Biochemist: The target is coactosin-like protein: MTTVDADSVAAGYDDVRSDQRTDVNWMVLKYEGNQIINSCTGDSFEELQEQFKDDERAFVYLRINTGDEMSKRTKFALLIWLGPEVSVLKKARMSTDRALVKQIIQNFSVEIMLESRGELDLEYLRSRVEKAGGSVYGTGHH

The starting design is an 80-residue minibinder: SEAREAAEVALRGEILDVLEKYRREGGDPEEVQRRVREIIERKRREYPENILAALRQTRRDLRGVKVVEDVFAEYVRLVQ

The predicted pose of the binder on its target:
């Protein structure tokens, strides 16, 4: 049975959401045994990319600025990293454990599943966030 | 829906507990199947309106796990 270090995760969630914490744009959650923990936080996308190991699972809460110079918007994404060397059972467990994480990480525009390091690209992620928040005209009227 | 997701999480979580133990410790595959059937029957009673959707999703999530493939196929047919 999976548990969550709820106090640490909630504190990191609040830090990522805070406009005052410019040193915290993302939080990475990892498994230590059967516990999901706040593994690290930071502000550099390059440092974030280094957290994604091929044999690991991770949840990431990420602050992304969207829009253009005239209409910038701050959005948040929940990323789900499933390393390509992770077993079927661990992948299925993580799919189940998303519900536990979402009890704490409640505010985000989109949930994005990532299975390759090529998808760890800021412009790709920004596009996914923008599409999720898109107008009816941009997403086929739904 | 929230109700369907609750059924999926509950069913999949208990089955994963059994399968993770089996992978870690080994054991009799027929005993694993018996425990999985018991879980499905209990969840069928707890989530009567959502059990079929939960079974189908769990079967997809565990594709390739041979010890339980026939059990899921059996129950998807039975519950329909």
């Amino acid at each position: 049975m999976t548990t969550v270090d709820a106090d640490s995760v909630a504190a990191g969630y609040d830090d990522v959401r805070s406009d005052q914490r410019t040193d915290v744009n993302w939080m990475v959650l990892k498994y230590e045994g059967n516990q999901i923990i706040n593994s690290c936080t930071g502000d550099s996308f390059e440092e974030l990319q280094e957290q994604f190991k091929d044999d690991e699972r991770a949840f990431v809460y990420l602050r992304i600025n969207t829009g253009d110079e005239m209409s910038k918007r701050t959005k948040f994404a929940l990323l789900i990293w499933l390393g390509p060397e992770v077993s079927v059972l661990k992948k299925a467990r993580m799919s189940t454990d998303r519900a536990l994480v979402k009890q704490i990480i409640q505010n985000f525009s989109v949930e994005i599943m990532l299975e390759s390091r090529g998808e760890l690209d800021l412009e790709y992620l920004r596009s996914r966030v923008e599409k999720a928040g898109g107008s009816v005209y941009g997403t086929g009227h739904h | 829906s929230e109700a369907r997701e609750a059924a999926e999480v509950a069913l999949r979580g208990e089955i994963l507990d059994v399968l993770e133990k089996y992978r870690r410790e080994g054991g009799d595959p027929e005993e694993v199947q018996r425990r999985v059937r018991e879980i499905i029957e209990r969840k069928r009673r707890e989530y009567p309106e959502n059990i079929l959707a939960a079974l189908r999703q769990t079967r997809r999530d565990l594709r390739g796990v041979k010890v339980v493939e026939d059990v899921f196929a059996e129950y998807v047919r039975l519950v329909q």

Where do they meet?

Structural biologist: Mainly along a helical stretch of the target, from V88 to A99. On the binder's first helix, L19 and R23 rest against target L89, L16 covers target A92 and R93, D17 and E20 form salt bridges with R93, and R12 hydrogen-bonds to target T96. All structures and outcomes here are computed predictions, not measurements.

Biochemist: Does L to Y at position 16 make this a better binder?

Structural biologist: No, it is predicted to be a far worse one. Leucine lies against target A92 and R93, whereas the tyrosine variant has no reliable bound position. The likely explanation is that a bulky ring with a polar tip fits poorly where a compact hydrocarbon side chain sits. L16 stays.

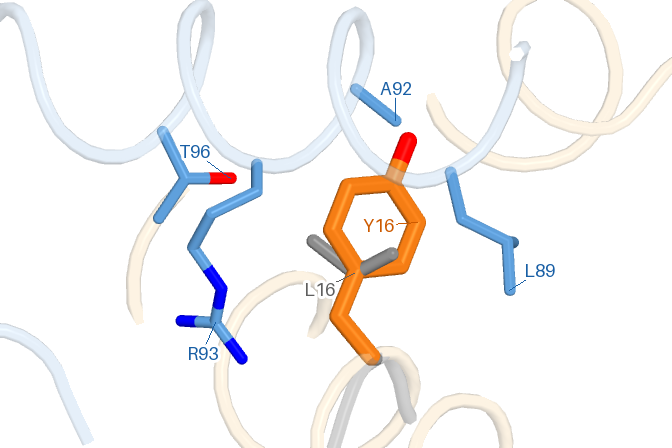
L to Y at position 16, overlaid on the earlier pose, with the old side chain gray, the new one orange, and target L89, A92, R93 and T96 blue. Dashes in these pictures mark polar contacts in a single prediction; the text counts only contacts that most of the models share.

Biochemist: I'd welcome your opinion on whether R to Y at position 12 pushes affinity up or down.

Structural biologist: Down, and by a lot, in the prediction. Arginine both leans on target T96 and hydrogen-bonds to it. With tyrosine the binder cannot be placed with confidence, perhaps because a rigid ring cannot bend to meet that surface as a flexible chain can. The edit is dropped.

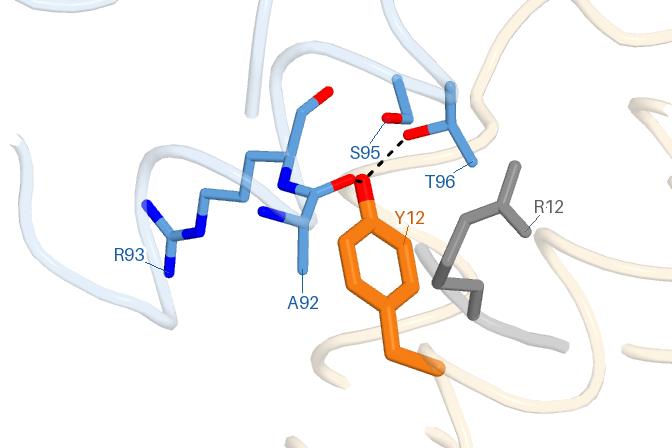
R to Y at position 12, with target A92, R93, S95 and T96.

Biochemist: I'm deciding whether to order E to W at position 20. Does it bind better or worse than the running best?

Structural biologist: Worse; predicted binding drops sharply. Glutamate pairs with the positive charge of target R93. Tryptophan removes the acid and adds considerable bulk, and either could explain why no convincing complex emerges. The starting design remains the running best.

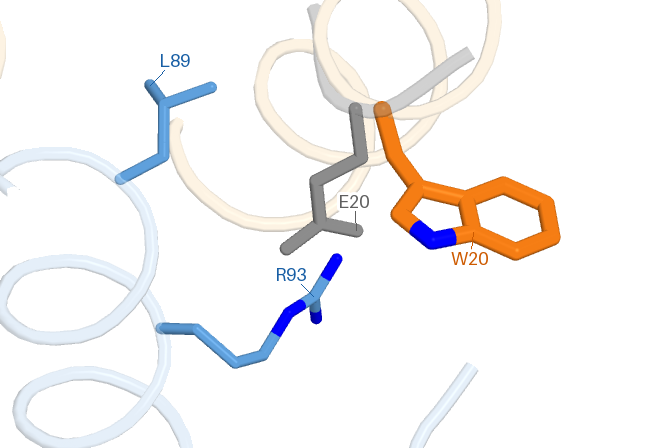
E to W at position 20, overlaid on the earlier pose, with target L89 and R93.

Biochemist: How does D to E at position 61 alter the way the binder recognises the target?

Structural biologist: Predicted recognition improves. On the binder's third helix, aspartate only grazes target V88, A92 and S95, while glutamate forms a hydrogen bond to S95. The charge is the same, so the extra methylene probably supplies the reach needed to meet the serine. E61 joins the running best.

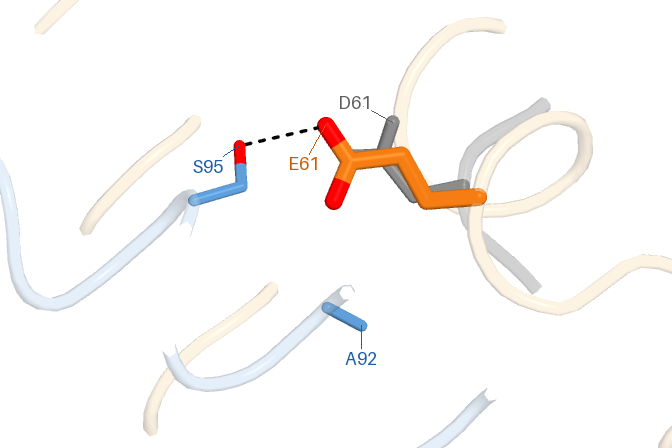
D to E at position 61, with target A92 and S95.

Biochemist: Does L to K at position 62 make a better binder?

Structural biologist: No, a much worse one is predicted. Leucine only brushes target V88, L89 and A92, yet lysine leaves the binding arrangement uncertain. Those neighbours are all nonpolar, so I suspect a charge is costly beside them, or that leucine helps hold the binder's own helices together. L62 stays.

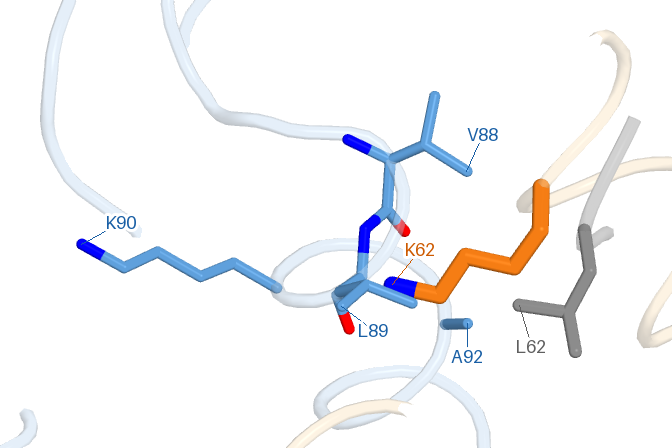
L to K at position 62, overlaid on the earlier pose, with target V88, L89, K90 and A92.

Biochemist: Do R to Q at position 23 and Q to R at position 57 together push affinity up or down?

Structural biologist: Up, as modelled. Binder Q23 rests on target L89 just as the arginine does. At position 57, glutamine scarcely reaches target S95, and the new arginine comes near target R98, a pairing of like charges that is normally unfavorable. These contacts don't explain the gain, and neither edit can take the credit alone. Both are carried forward.

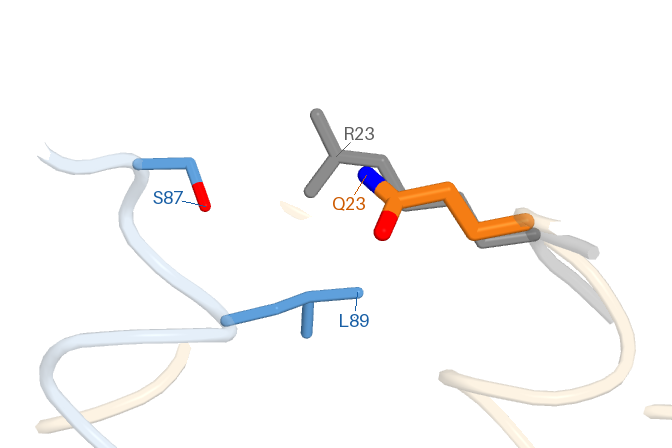
R to Q at position 23, with target S87 and L89.

Biochemist: Suppose I order Y to Q at position 75. Does it bind better or worse than the running best?

Structural biologist: Neither; predicted binding is about the same. This position is on the binder's fourth helix, where neither side chain makes lasting contact with the target, which probably explains the indifference. Y75 stays.

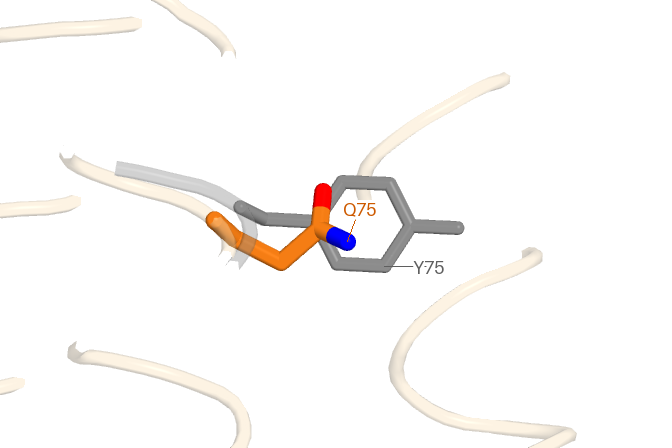
Y to Q at position 75, with no target residue near enough to draw.

Biochemist: How do L to Q at position 16 and E to D at position 20 alter recognition?

Structural biologist: Predicted recognition worsens greatly. In the running best, L16 covers target A92 and R93 while E20 pairs with R93; the variant has no dependable placement. Glutamine makes a hydrophobic contact polar, and aspartate shortens the acid's reach. Either could hurt, and this trial cannot separate them. Both are dropped.

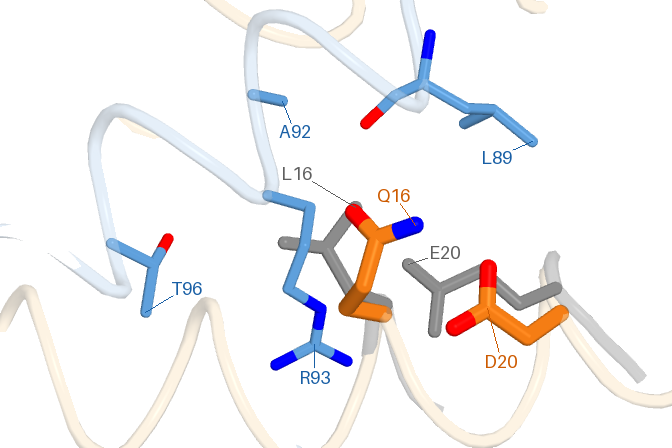
L to Q at position 16 and E to D at position 20, overlaid on the earlier pose, with target L89, A92, R93 and T96.

Biochemist: Do R to A at position 4 and E to D at position 61 make a better binder?

Structural biologist: No, a worse one, by prediction. Binder position 4 has no persistent target contact either way. Shortening E61 trades its hydrogen bond to target S95 for glancing contacts, and binder R57 is also no longer close to target R98. Since glutamate beats aspartate at 61 as a single edit, the reversal is the likelier cause. Neither edit is kept.

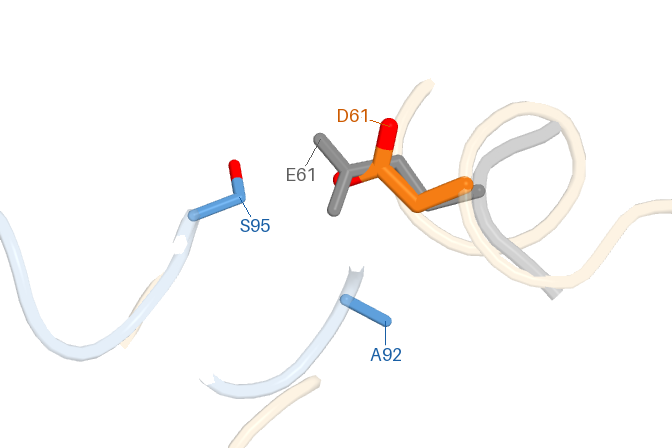
E to D at position 61, with target A92 and S95.

Biochemist: What is your view on L to F at position 16 with L to E at position 62: affinity up or down?

Structural biologist: Predicted affinity goes far down. L16 sits against target A92 and R93, and L62 skirts target V88, L89 and A92; with both replaced, no trustworthy complex appears. Phenylalanine may crowd the interface, and glutamate puts a charge near nonpolar residues. That fits the earlier trials at both positions, though the blame cannot be divided. Both leucines stay.

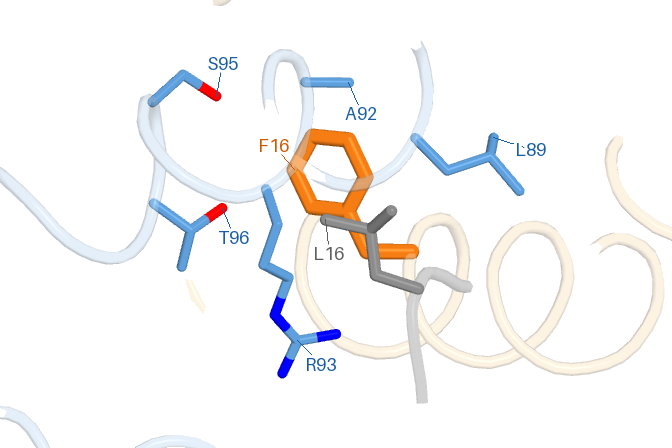
L to F at position 16, with target L89, A92, R93, S95 and T96.

Biochemist: I'm considering ordering E to L at position 20. Does it bind better or worse than the running best?

Structural biologist: Worse; computed binding falls steeply. Leucine does settle against target L89 and R93, but the salt bridge to R93 disappears, as does the hydrogen bond from binder E61 to target S95. Hydrophobic contact appears to be a poor substitute for charge pairing here. E20 stays.

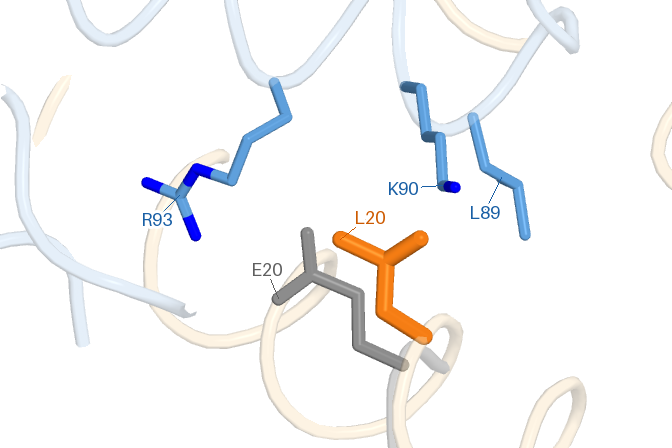
E to L at position 20, with target L89, K90 and R93.

Biochemist: How does R to Q at position 12 alter recognition?

Structural biologist: Recognition is predicted to improve. Glutamine still lies against target T96, but hydrogen-bonds to the backbone of target A92 in place of T96. Binder R57 also gains hydrogen bonds to target S95, at both its side chain and its backbone. A smaller, neutral, flexible residue may fit better than arginine or tyrosine and let R57 settle in. Q12 joins the running best.

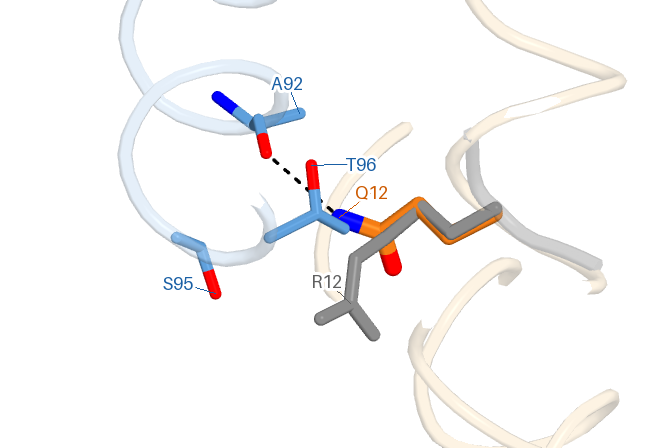
R to Q at position 12, with target A92, S95 and T96.

Biochemist: Does R to H at position 63 make a better binder?

Structural biologist: No, it's essentially no different in the prediction. From this binder loop, arginine and histidine alike only skim target V88, so there seems little to gain or lose. R63 stays.

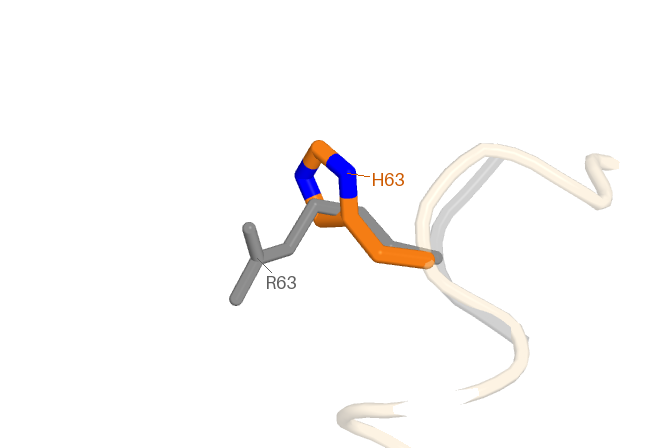
R to H at position 63, with no target residue near enough to draw.

Biochemist: Would you expect D to E at position 17 with E to D at position 20 to push affinity up or down?

Structural biologist: Down, according to the prediction. Either acid at 17 hydrogen-bonds to the backbone of target M1 and pairs with target R93, and either acid at 20 pairs with R93 too. The contacts therefore don't account for the loss. Swapping the lengths might strain the geometry around that arginine, but neither edit is tested alone. D17 and E20 stay.

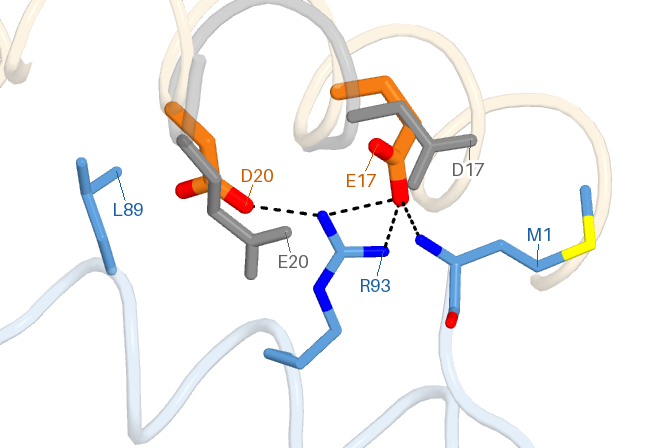
D to E at position 17 and E to D at position 20, with target M1, L89 and R93.

Biochemist: If I order R to K at position 57, does it bind better or worse than the running best?

Structural biologist: Neither; expected binding is about the same. Lysine keeps a hydrogen bond to target S95, but loses the one to its backbone and is no longer close to target R98. Meanwhile, binder Q12 exchanges its packing against target T96 for a hydrogen bond. Less charge repulsion may offset the lost contacts. R57 stays.

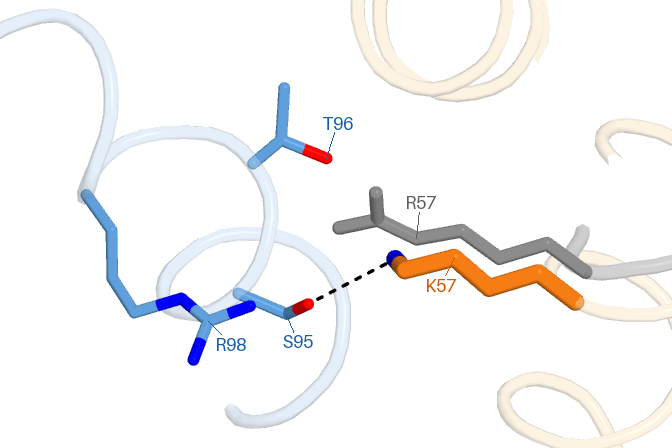
R to K at position 57, with target S95, T96 and R98.

Biochemist: How does V to D at position 9 alter recognition?

Structural biologist: Modelled recognition is practically unchanged. Valine lightly touches target T96 and A99, and aspartate makes similarly faint contact with those and S95. The position probably lies at the rim, where a charge can remain in water. V9 stays.

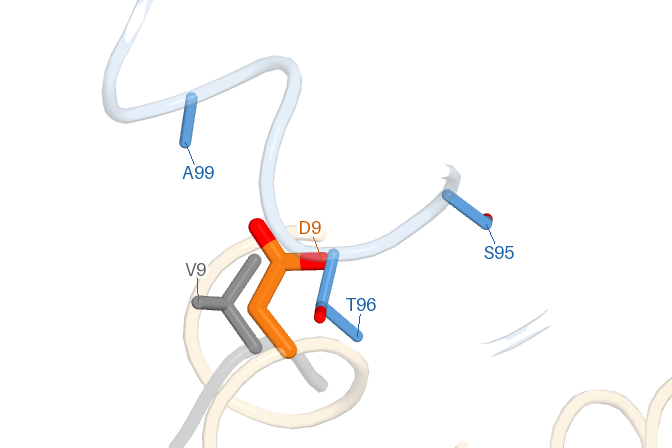
V to D at position 9, with target S95, T96 and A99.

Biochemist: Does L to F at position 19 make a better binder?

Structural biologist: No, it is predicted to be worse. Both side chains rest on target L89, and with phenylalanine, binder L62 even gains packing against target A92. The contacts give no clear reason for the decline, though a flat ring may match L89 less well than a branched chain does. L19 stays.

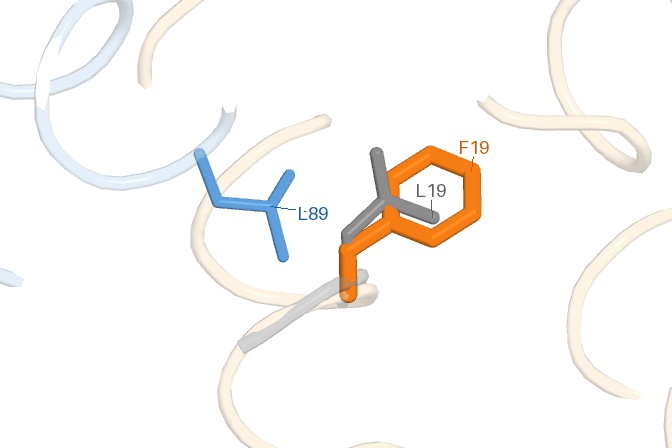
L to F at position 19, with target L89.

Biochemist: Which design is best overall?

Structural biologist: The one carrying R to Q at position 12, R to Q at position 23, Q to R at position 57 and D to E at position 61. It is predicted to bind far better than the start, with a confidently modelled interface. Its sequence is: SEAREAAEVALQGEILDVLEKYQREGGDPEEVQRRVREIIERKRREYPENILAALRRTRRELRGVKVVEDVFAEYVRLVQ

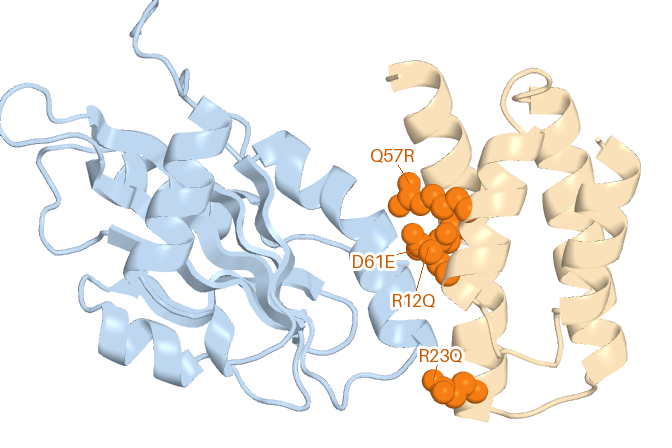
The whole final complex, with the target pale blue, the binder pale orange, and side chains that differ from the start as orange spheres.

Biochemist: So what does this target want from a binder?

Structural biologist: The predictions favor leucines at binder positions 16 and 19 against target L89, A92 and R93, with L62 nearby. They favor acids around target R93, specifically aspartate at 17 and glutamate at 20. Around this core they prefer flexible polar side chains: glutamine at 12 for the backbone of target A92, and glutamate at 61 plus arginine or lysine at 57 for target S95. Glutamine at 23 is enough to maintain contact with target L89.

They argue against the aromatic replacements tried at binder positions 12, 16, 19 and 20, a charge at 62, removing the acid at 20, and shortening the one at 61. The edits at peripheral positions 9, 63 and 75 make little predicted difference.